The target is the galactose-specific nattectin-like lectin of the bowfin, Amia calva.

Target sequence: MKSLYLLCLVGTVAMASTTDLPDCAAGSCTARCPVWGFRHWRRVGRSCFHYFNTAKSFIQAELTCRAQRRSAHLASVHSRYEDRQIFLLISRSNRRNPRTWLGGFRFPQSNKFMWIDGSNWTYENWTPGNPNNEYLEEHCTEMNWSQNEKWNDHDCNNLKPFVCRFPLRRAEENKE

Starting binder, an 80-residue miniprotein: MSEKDKVTEEEVDNYKSQVKMLLFILENNFPLEKQIELLKEIYDQSDDLYKKTDSKKAKKILKFIMNELEEKIENAEKAL

Here is the predicted structure of the unmutated complex.
């Protein structure tokens, strides 16, 4: 009886709370982007996401996103759930969890970050002690600095892999 | 103004590179009203750096940036 209870509390309950979802990591998951030509992208809510394992500067990464589709940009992050899904997307493609560009940036000497896709900046997941508000430095947002999933500000000219995001149009949300 | 508050020529060169990136972002990602707001912020920041550097080369770079920004702001305001 004690072994079954421990298995239920540790394995079964955790499995029920987090593993009841389809396993999208297997590559046969139903969370494919519904947009024609983008089915290798992952759908998260009303947006599609893709990890590019090619090292580029922030602006070159943004240009690469926009070359995929006019509405695509470096990924904004608006919730803990999106943050987690982006991390898993990266980790699935590259088990080293490399430092990866997100779409956040700020002006020099500004304390205010903005998403390059123009969406509202409301959610943050900074590594403690970041962002560093040092003069004329680090203005672009990366994931996986020091701690997995956590963010840091970094010099935008560094070359990193990146995540692109585009919103689904209303017609695309229902299209299958 | 103390020496620690001064801005070096190398810092202004880095700033110049970042301004080029910001201008690209503004022109391609934001509506015109937002572009004007952000262009004015870059102008003010450039003016602040101008006052904080003793380098003649850095001042020349910053003045060039400020003149370019003035023109872009004027053109954007006309387009509204």
């Amino acid at each position: 009886m004690k072994s079954l209870y421990l298995l239920c509390l540790v394995g079964t309950v955790a499995m029920a709370s987090t593993t009841d979802l389809p396993d999208c990591a297997a590559g046969s998951c139903t969370a494919r982007c519904p947009v024609w030509g983008f089915r290798h992208w992952r759908r998260v809510g009303r947006s599609c996401f893709h990890y590019f394992n090619t090292a580029k500067s922030f602006i070159q990464a943004e240009l690469t996103c926009r070359a995929q589709r006019r509405s695509a940009h470096l990924a904004s992050v608006h919730s803990r759930y999106e943050d987690r899904q982006i991390f898993l997307l990266i980790s699935r493609s590259n088990r080293r969890n490399p430092r990866t560009w997100l779409g956040g940036f700020r002006f020099p000497q500004s304390n205010k970050f903005m998403w390059i896709d123009g969406s509202n900046w409301t959610y943050e997941n900074w590594t403690p002690g970041n962002p560093n508000n040092e003069y004329l430095e680090e203005h672009c947002t990366e994931m996986n600095w020091s701690q997995n999933e956590k963010w840091n500000d970094h010099d935008c000219n560094n070359l990193k892999p990146f995540v692109c995001r585009f919103p689904l149009r209303r017609a695309e949300e229902n299209k299958e | 103004m103390s020496e620690k508050d001064k801005v070096t020529e190398e810092e202004v060169d880095n700033y110049k590179s970042q301004v080029k990136m910001l201008l690209f972002i503004l022109e391609n990602n934001f509506p015109l009203e937002k572009q004007i707001e952000l262009l004015k912020e870059i102008y003010d920041q450039s003016d602040d750096l101008y006052k904080k550097t003793d380098s003649k080369k850095a001042k020349k770079i910053l003045k060039f940036i400020m003149n370019e920004l003035e023109e872009k702001i004027e053109n954007a305001e006309k387009a509204l």

The site on the target has a nonpolar center that includes Ile59, Phe105, Phe107, Pro108, Met114 and Ile116, bordered by polar residues such as Arg66, His73 and Gln109. The binder meets it with two helices and the loop between them. All structures and outcomes here come from computation, and none has been measured experimentally. Each round makes one replacement in the current lead, the best binder so far, and is judged against it.

Round 1. Binder Phe30, in the loop, rests against target Phe105, Met114 and Gly118. What does Phe30→Ile do?

Result: Predicted affinity decreases, and Phe30 stays. The variant cannot be placed reliably on the target, so its contacts are unknown. A smaller, branched side chain may cover this patch less well than a flat ring.

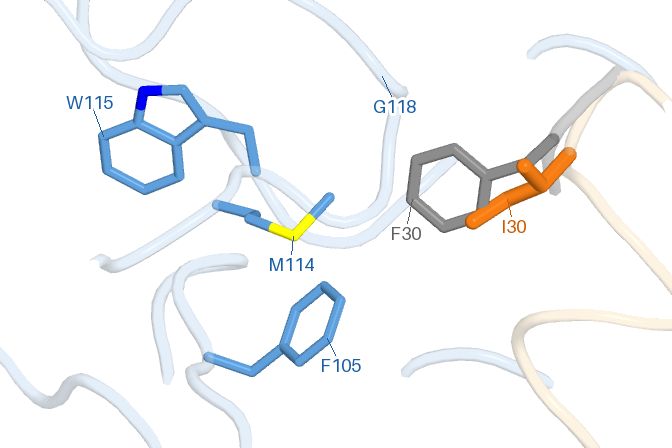
Phe30→Ile laid onto the earlier pose, with the old side chain gray, the new one orange, and target Phe105, Met114, Trp115 and Gly118 blue. The close-ups each come from a single predicted structure, whose polar contacts are dashed; the text goes by what most predictions agree on, which may be fewer bonds.

Round 2. At the end of helix 1, binder Asn29 hydrogen-bonds to target His73. How does Asn29→Lys fare?

Result: The replacement is predicted to be deleterious and is dropped. No dependable binding arrangement emerges. One possibility is that lysine is too long for this spot and brings a positive charge too near target Arg66.

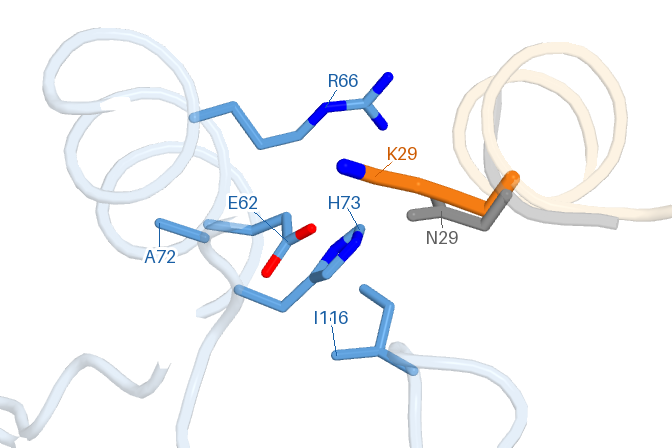
Asn29→Lys laid onto the earlier pose, with target Glu62, Arg66, His73 and Ile116.

Round 3. Binder Glu11, in helix 1, lies against target Leu136. What follows from Glu11→Ala?

Result: The change is predicted to be neutral, and the current lead keeps Glu11. Alanine only grazes target Leu136, which suggests that the original contact contributes little.

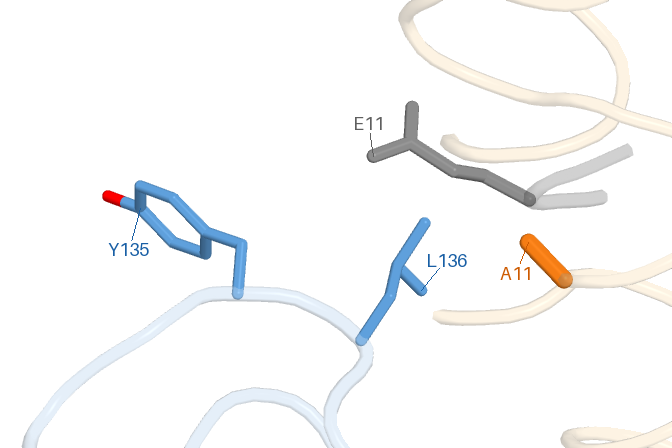
Glu11→Ala beside target Tyr135 and Leu136.

Round 4. Binder Gln18, in helix 1, touches target Pro108 and His139 and hydrogen-bonds to the latter. What is the effect of Gln18→His?

Result: Predicted affinity increases, and His18 is carried forward. The histidine hydrogen-bonds to the backbone of target Arg106 and Glu137 and contacts Pro108 and Glu138, with a further bond from its own backbone to Glu138. Binder Asn29 also gains a hydrogen bond to the backbone of target Ile116. A rigid ring with two nitrogens probably suits this edge of the site, where backbone groups are available as partners.

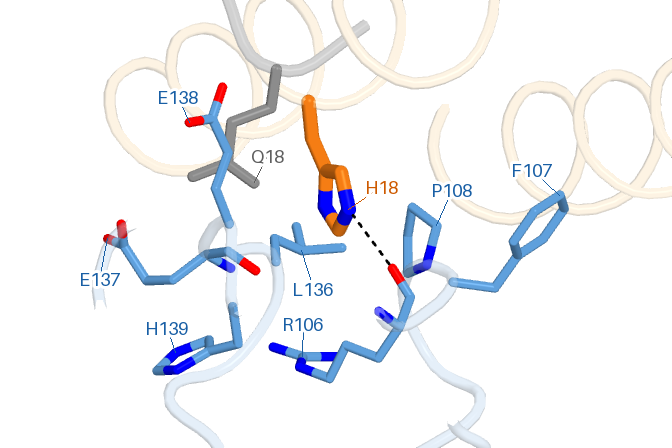
Gln18→His among target Arg106, Pro108, Glu137, Glu138 and His139.

Round 5. In helix 2, binder Ile42 leans on target Phe107. How does the complex respond to Ile42→Leu?

Result: There is a predicted gain, and Leu42 joins the current lead. Leucine reaches target Pro108 as well as Phe107, perhaps because it branches farther from the backbone, a shape that also suits a helix. Binder Glu41 gains a salt bridge with target Lys112, while binder Tyr15 and Leu49 lose touch with target Leu136 and binder Asn29 loses its bond to target His73.

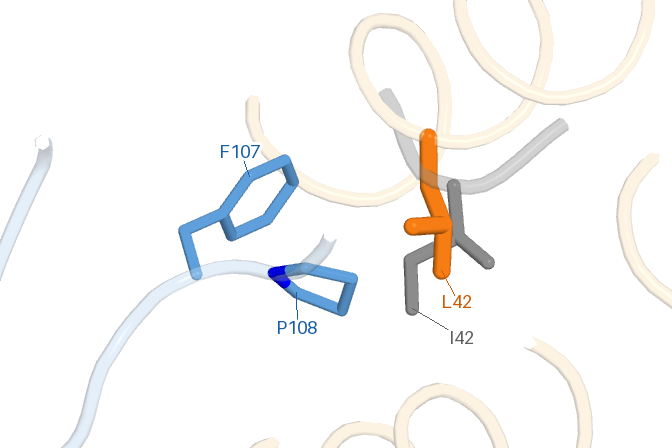
Ile42→Leu beside target Phe107 and Pro108.

Round 6. Binder Glu41, in helix 2, contacts target Phe107 and pairs with Lys112. What happens with Glu41→His?

Result: The replacement is predicted to destabilize the complex, so Glu41 remains. Histidine still meets target Phe107, but the salt bridge disappears, as does the hydrogen bond from binder Gln45 to the backbone of target Pro108. These losses seem to outweigh new packing elsewhere.

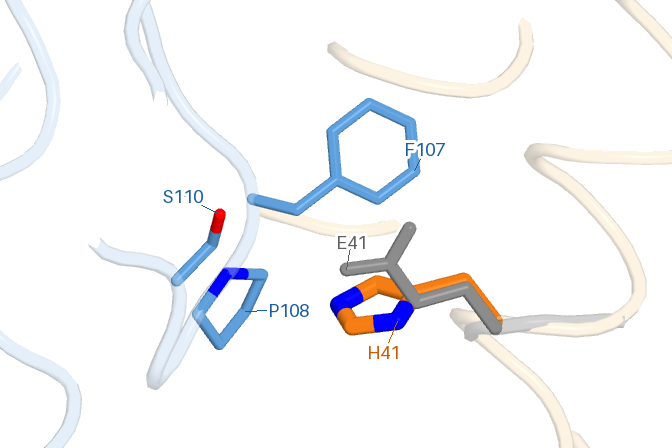
Glu41→His with target Phe107, Pro108 and Ser110, the old binder laid onto the new pose.

Round 7. Binder Ile25, in helix 1, sits among target Ile59, Phe105 and Ile116. What comes of Ile25→Val?

Result: Predicted affinity is essentially unchanged, and Ile25 is retained. Valine keeps target Phe105 and Ile116 but loses Ile59, while binder Phe24 picks up target Arg66. The position apparently tolerates a slightly smaller nonpolar side chain.

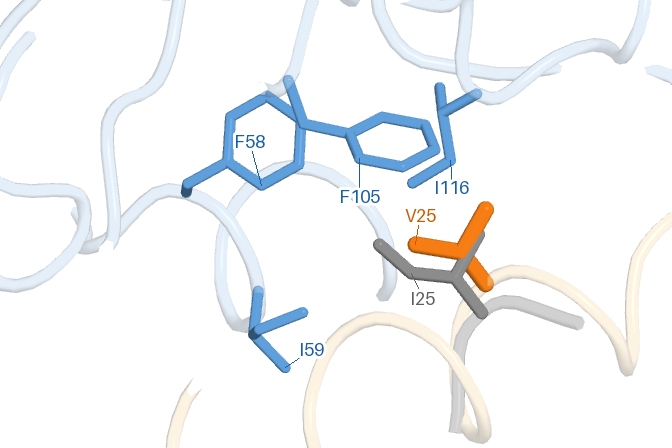
Ile25→Val among target Phe58, Ile59, Phe105 and Ile116.

Round 8. Binder Leu38, in helix 2, presses against target Phe107 and Met114. How does Leu38→Met compare?

Result: It brings a predicted loss and is set aside. Methionine touches the same two residues, but the salt bridge to target Lys112 is lost, along with the contacts of binder Leu42 with target Pro108 and binder Gln45 with target Gln109. The longer side chain may shift how helix 2 sits.

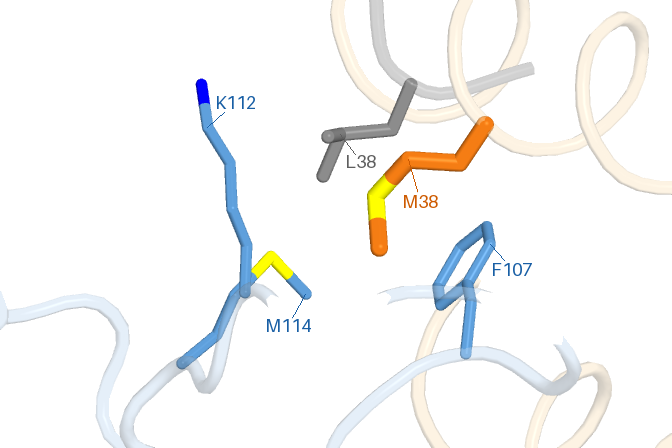
Leu38→Met with target Phe107, Lys112 and Met114.

Round 9. Binder Asn29 now rests on target Ile116 and hydrogen-bonds to its backbone. What does Asn29→Arg do?

Result: Predicted affinity decreases sharply, and Asn29 stays. The variant's placement is too uncertain to assign contacts. Taken with the lysine outcome, this suggests that long, positively charged side chains fit poorly where a short amide can bond to the target.

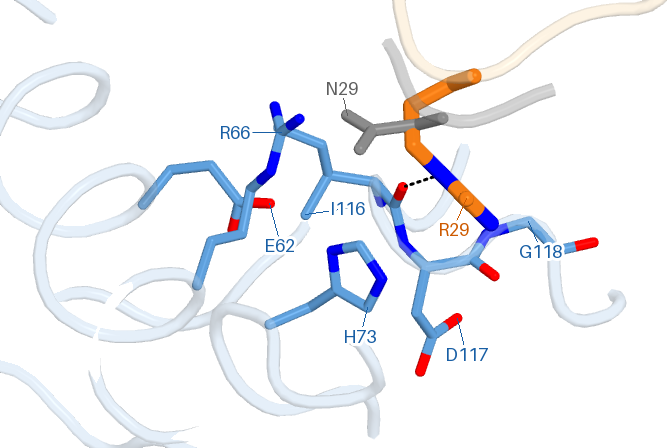
Asn29→Arg with target Glu62, Arg66, His73, Ile116 and Asp117.

Round 10. Binder Asn14, in helix 1, only brushes target Leu136. What is the outcome of Asn14→Phe?

Result: The replacement is predicted to be strongly deleterious and is discarded. The ring lies against target Leu136 and Glu137, so it makes more contact than asparagine does. The contacts do not explain the outcome.

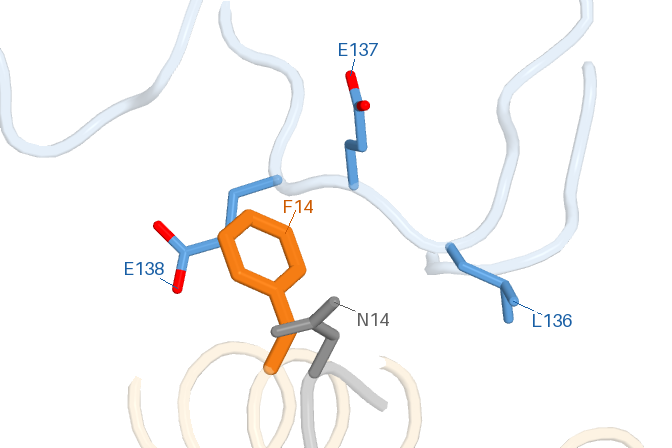
Asn14→Phe beside target Leu136, Glu137 and Glu138.

Round 11. Near the end of helix 1, binder Asn28 touches target Arg66. How does Asn28→Phe fare?

Result: It is predicted to stabilize the complex, and Phe28 enters the current lead. The partner is still target Arg66. An aromatic face can lie along an arginine and attract its positive charge, so a broader contact, possibly a cation–π interaction, is a plausible reason.

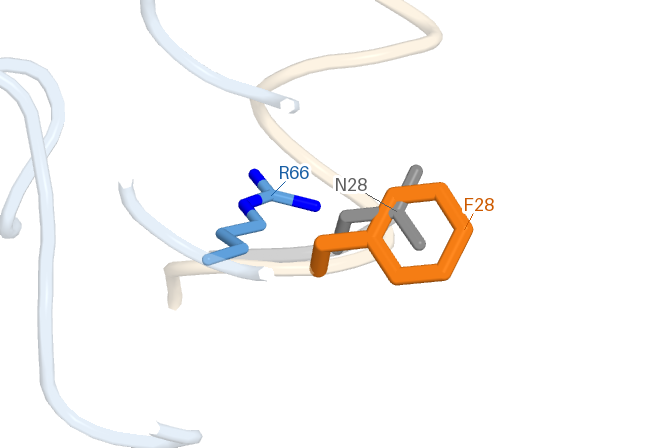
Asn28→Phe beside target Arg66.

Round 12. Binder Leu49, in helix 2, lies against target Gln109. What follows from Leu49→Ile?

Result: Predicted affinity decreases, leaving Leu49 in place. Isoleucine scarcely reaches target Gln109. Branching next to the backbone probably shortens its reach and suits the helix less well.

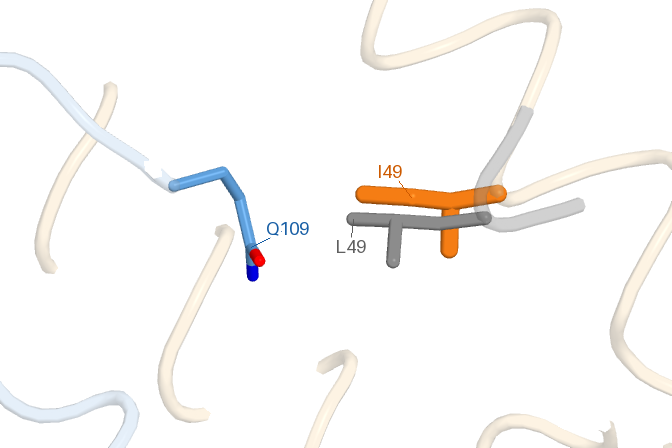
Leu49→Ile beside target Gln109.

Round 13. Binder Tyr15, in helix 1, contacts target Pro108 and Gln109. What is the effect of Tyr15→Phe?

Result: The outcome is a predicted loss, and Tyr15 is kept. Phenylalanine meets the same two target residues. The hydroxyl group therefore seems to matter, although the contacts do not show why.

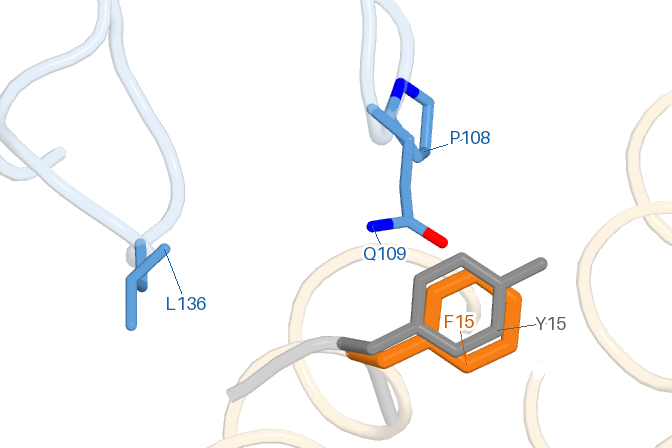
Tyr15→Phe with target Pro108, Gln109 and Leu136.

Round 14. Binder Ile25 still sits among target Ile59, Phe105 and Ile116. What happens with Ile25→Gln?

Result: A large predicted loss follows, and the current lead stands. No trustworthy model of the complex is obtained. Since valine is tolerated here, the likely cost is that of burying a polar amide among nonpolar residues.

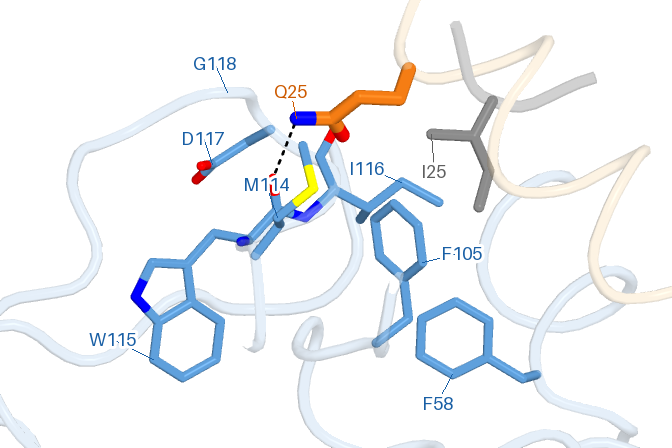
Ile25→Gln with target Phe58, Phe105, Met114 and Ile116.

Round 15. The ring of binder Tyr15 rests on target Pro108 and Gln109. How does Tyr15→Lys compare?

Result: It is predicted to destabilize the complex greatly and is not kept. Where this variant would sit is uncertain. Lysine lacks both the ring and the hydroxyl and adds a charge, which may be why it costs more than phenylalanine.

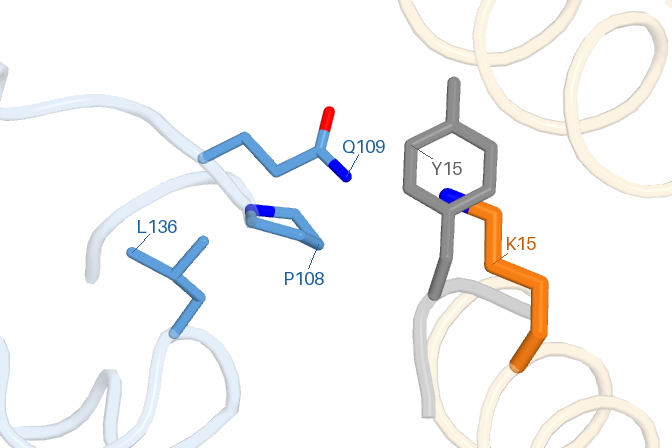
Tyr15→Lys with target Pro108, Gln109 and Leu136.

Round 16. Binder Leu22, in helix 1, meets target Phe105, Phe107 and Pro108. What comes of Leu22→Val?

Result: The replacement is predicted to be beneficial, and Val22 is carried forward. Valine keeps all three partners, so the contacts alone do not explain the gain. A more compact side chain may let the helix settle more comfortably against the target's rings.

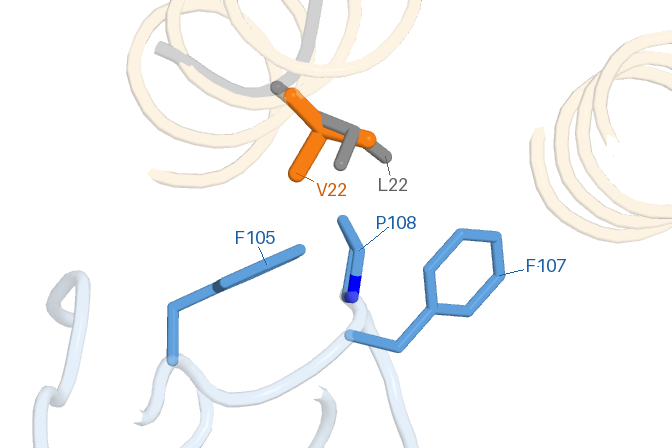
Leu22→Val among target Phe105, Phe107 and Pro108.

The best design overall carries Gln18→His + Leu22→Val + Asn28→Phe + Ile42→Leu. It shows a large predicted gain over the starting binder, and its interface is modelled with confidence.

Final sequence: MSEKDKVTEEEVDNYKSHVKMVLFILEFNFPLEKQIELLKELYDQSDDLYKKTDSKKAKKILKFIMNELEEKIENAEKAL

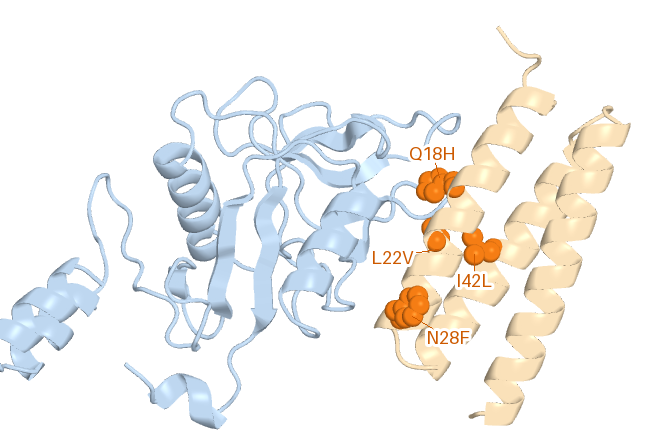
The whole final complex, with the target pale blue, the binder pale orange and the side chains that differ from the start as orange spheres.

Against this target, the predictions favor a nonpolar center with well-matched shapes. On helix 1, binder Met21, Val22, Phe24 and Ile25 together cover the surface around target Ile59, Phe105 and Ile116. Valine is preferred to leucine at binder position 22, and either isoleucine or valine serves at 25. Binder Phe30, Leu38 and Leu42 extend the cover across target Met114, Phe107 and Pro108.

Around that center, the predictions favor histidine at binder position 18 and asparagine at 29, both bonding to the target's backbone. They also favor phenylalanine at 28 against target Arg66, glutamate at 41 opposite target Lys112, and tyrosine at 15 and leucine at 49 beside target Gln109.

They argue against a polar side chain at binder position 25, long cationic ones at 15 and 29, and phenylalanine at 14, despite its added contact. Even conservative changes, such as phenylalanine at 15, methionine at 38 or isoleucine at 30 or 49, lower predicted affinity, so side-chain shape and detail appear to matter here along with nonpolar character.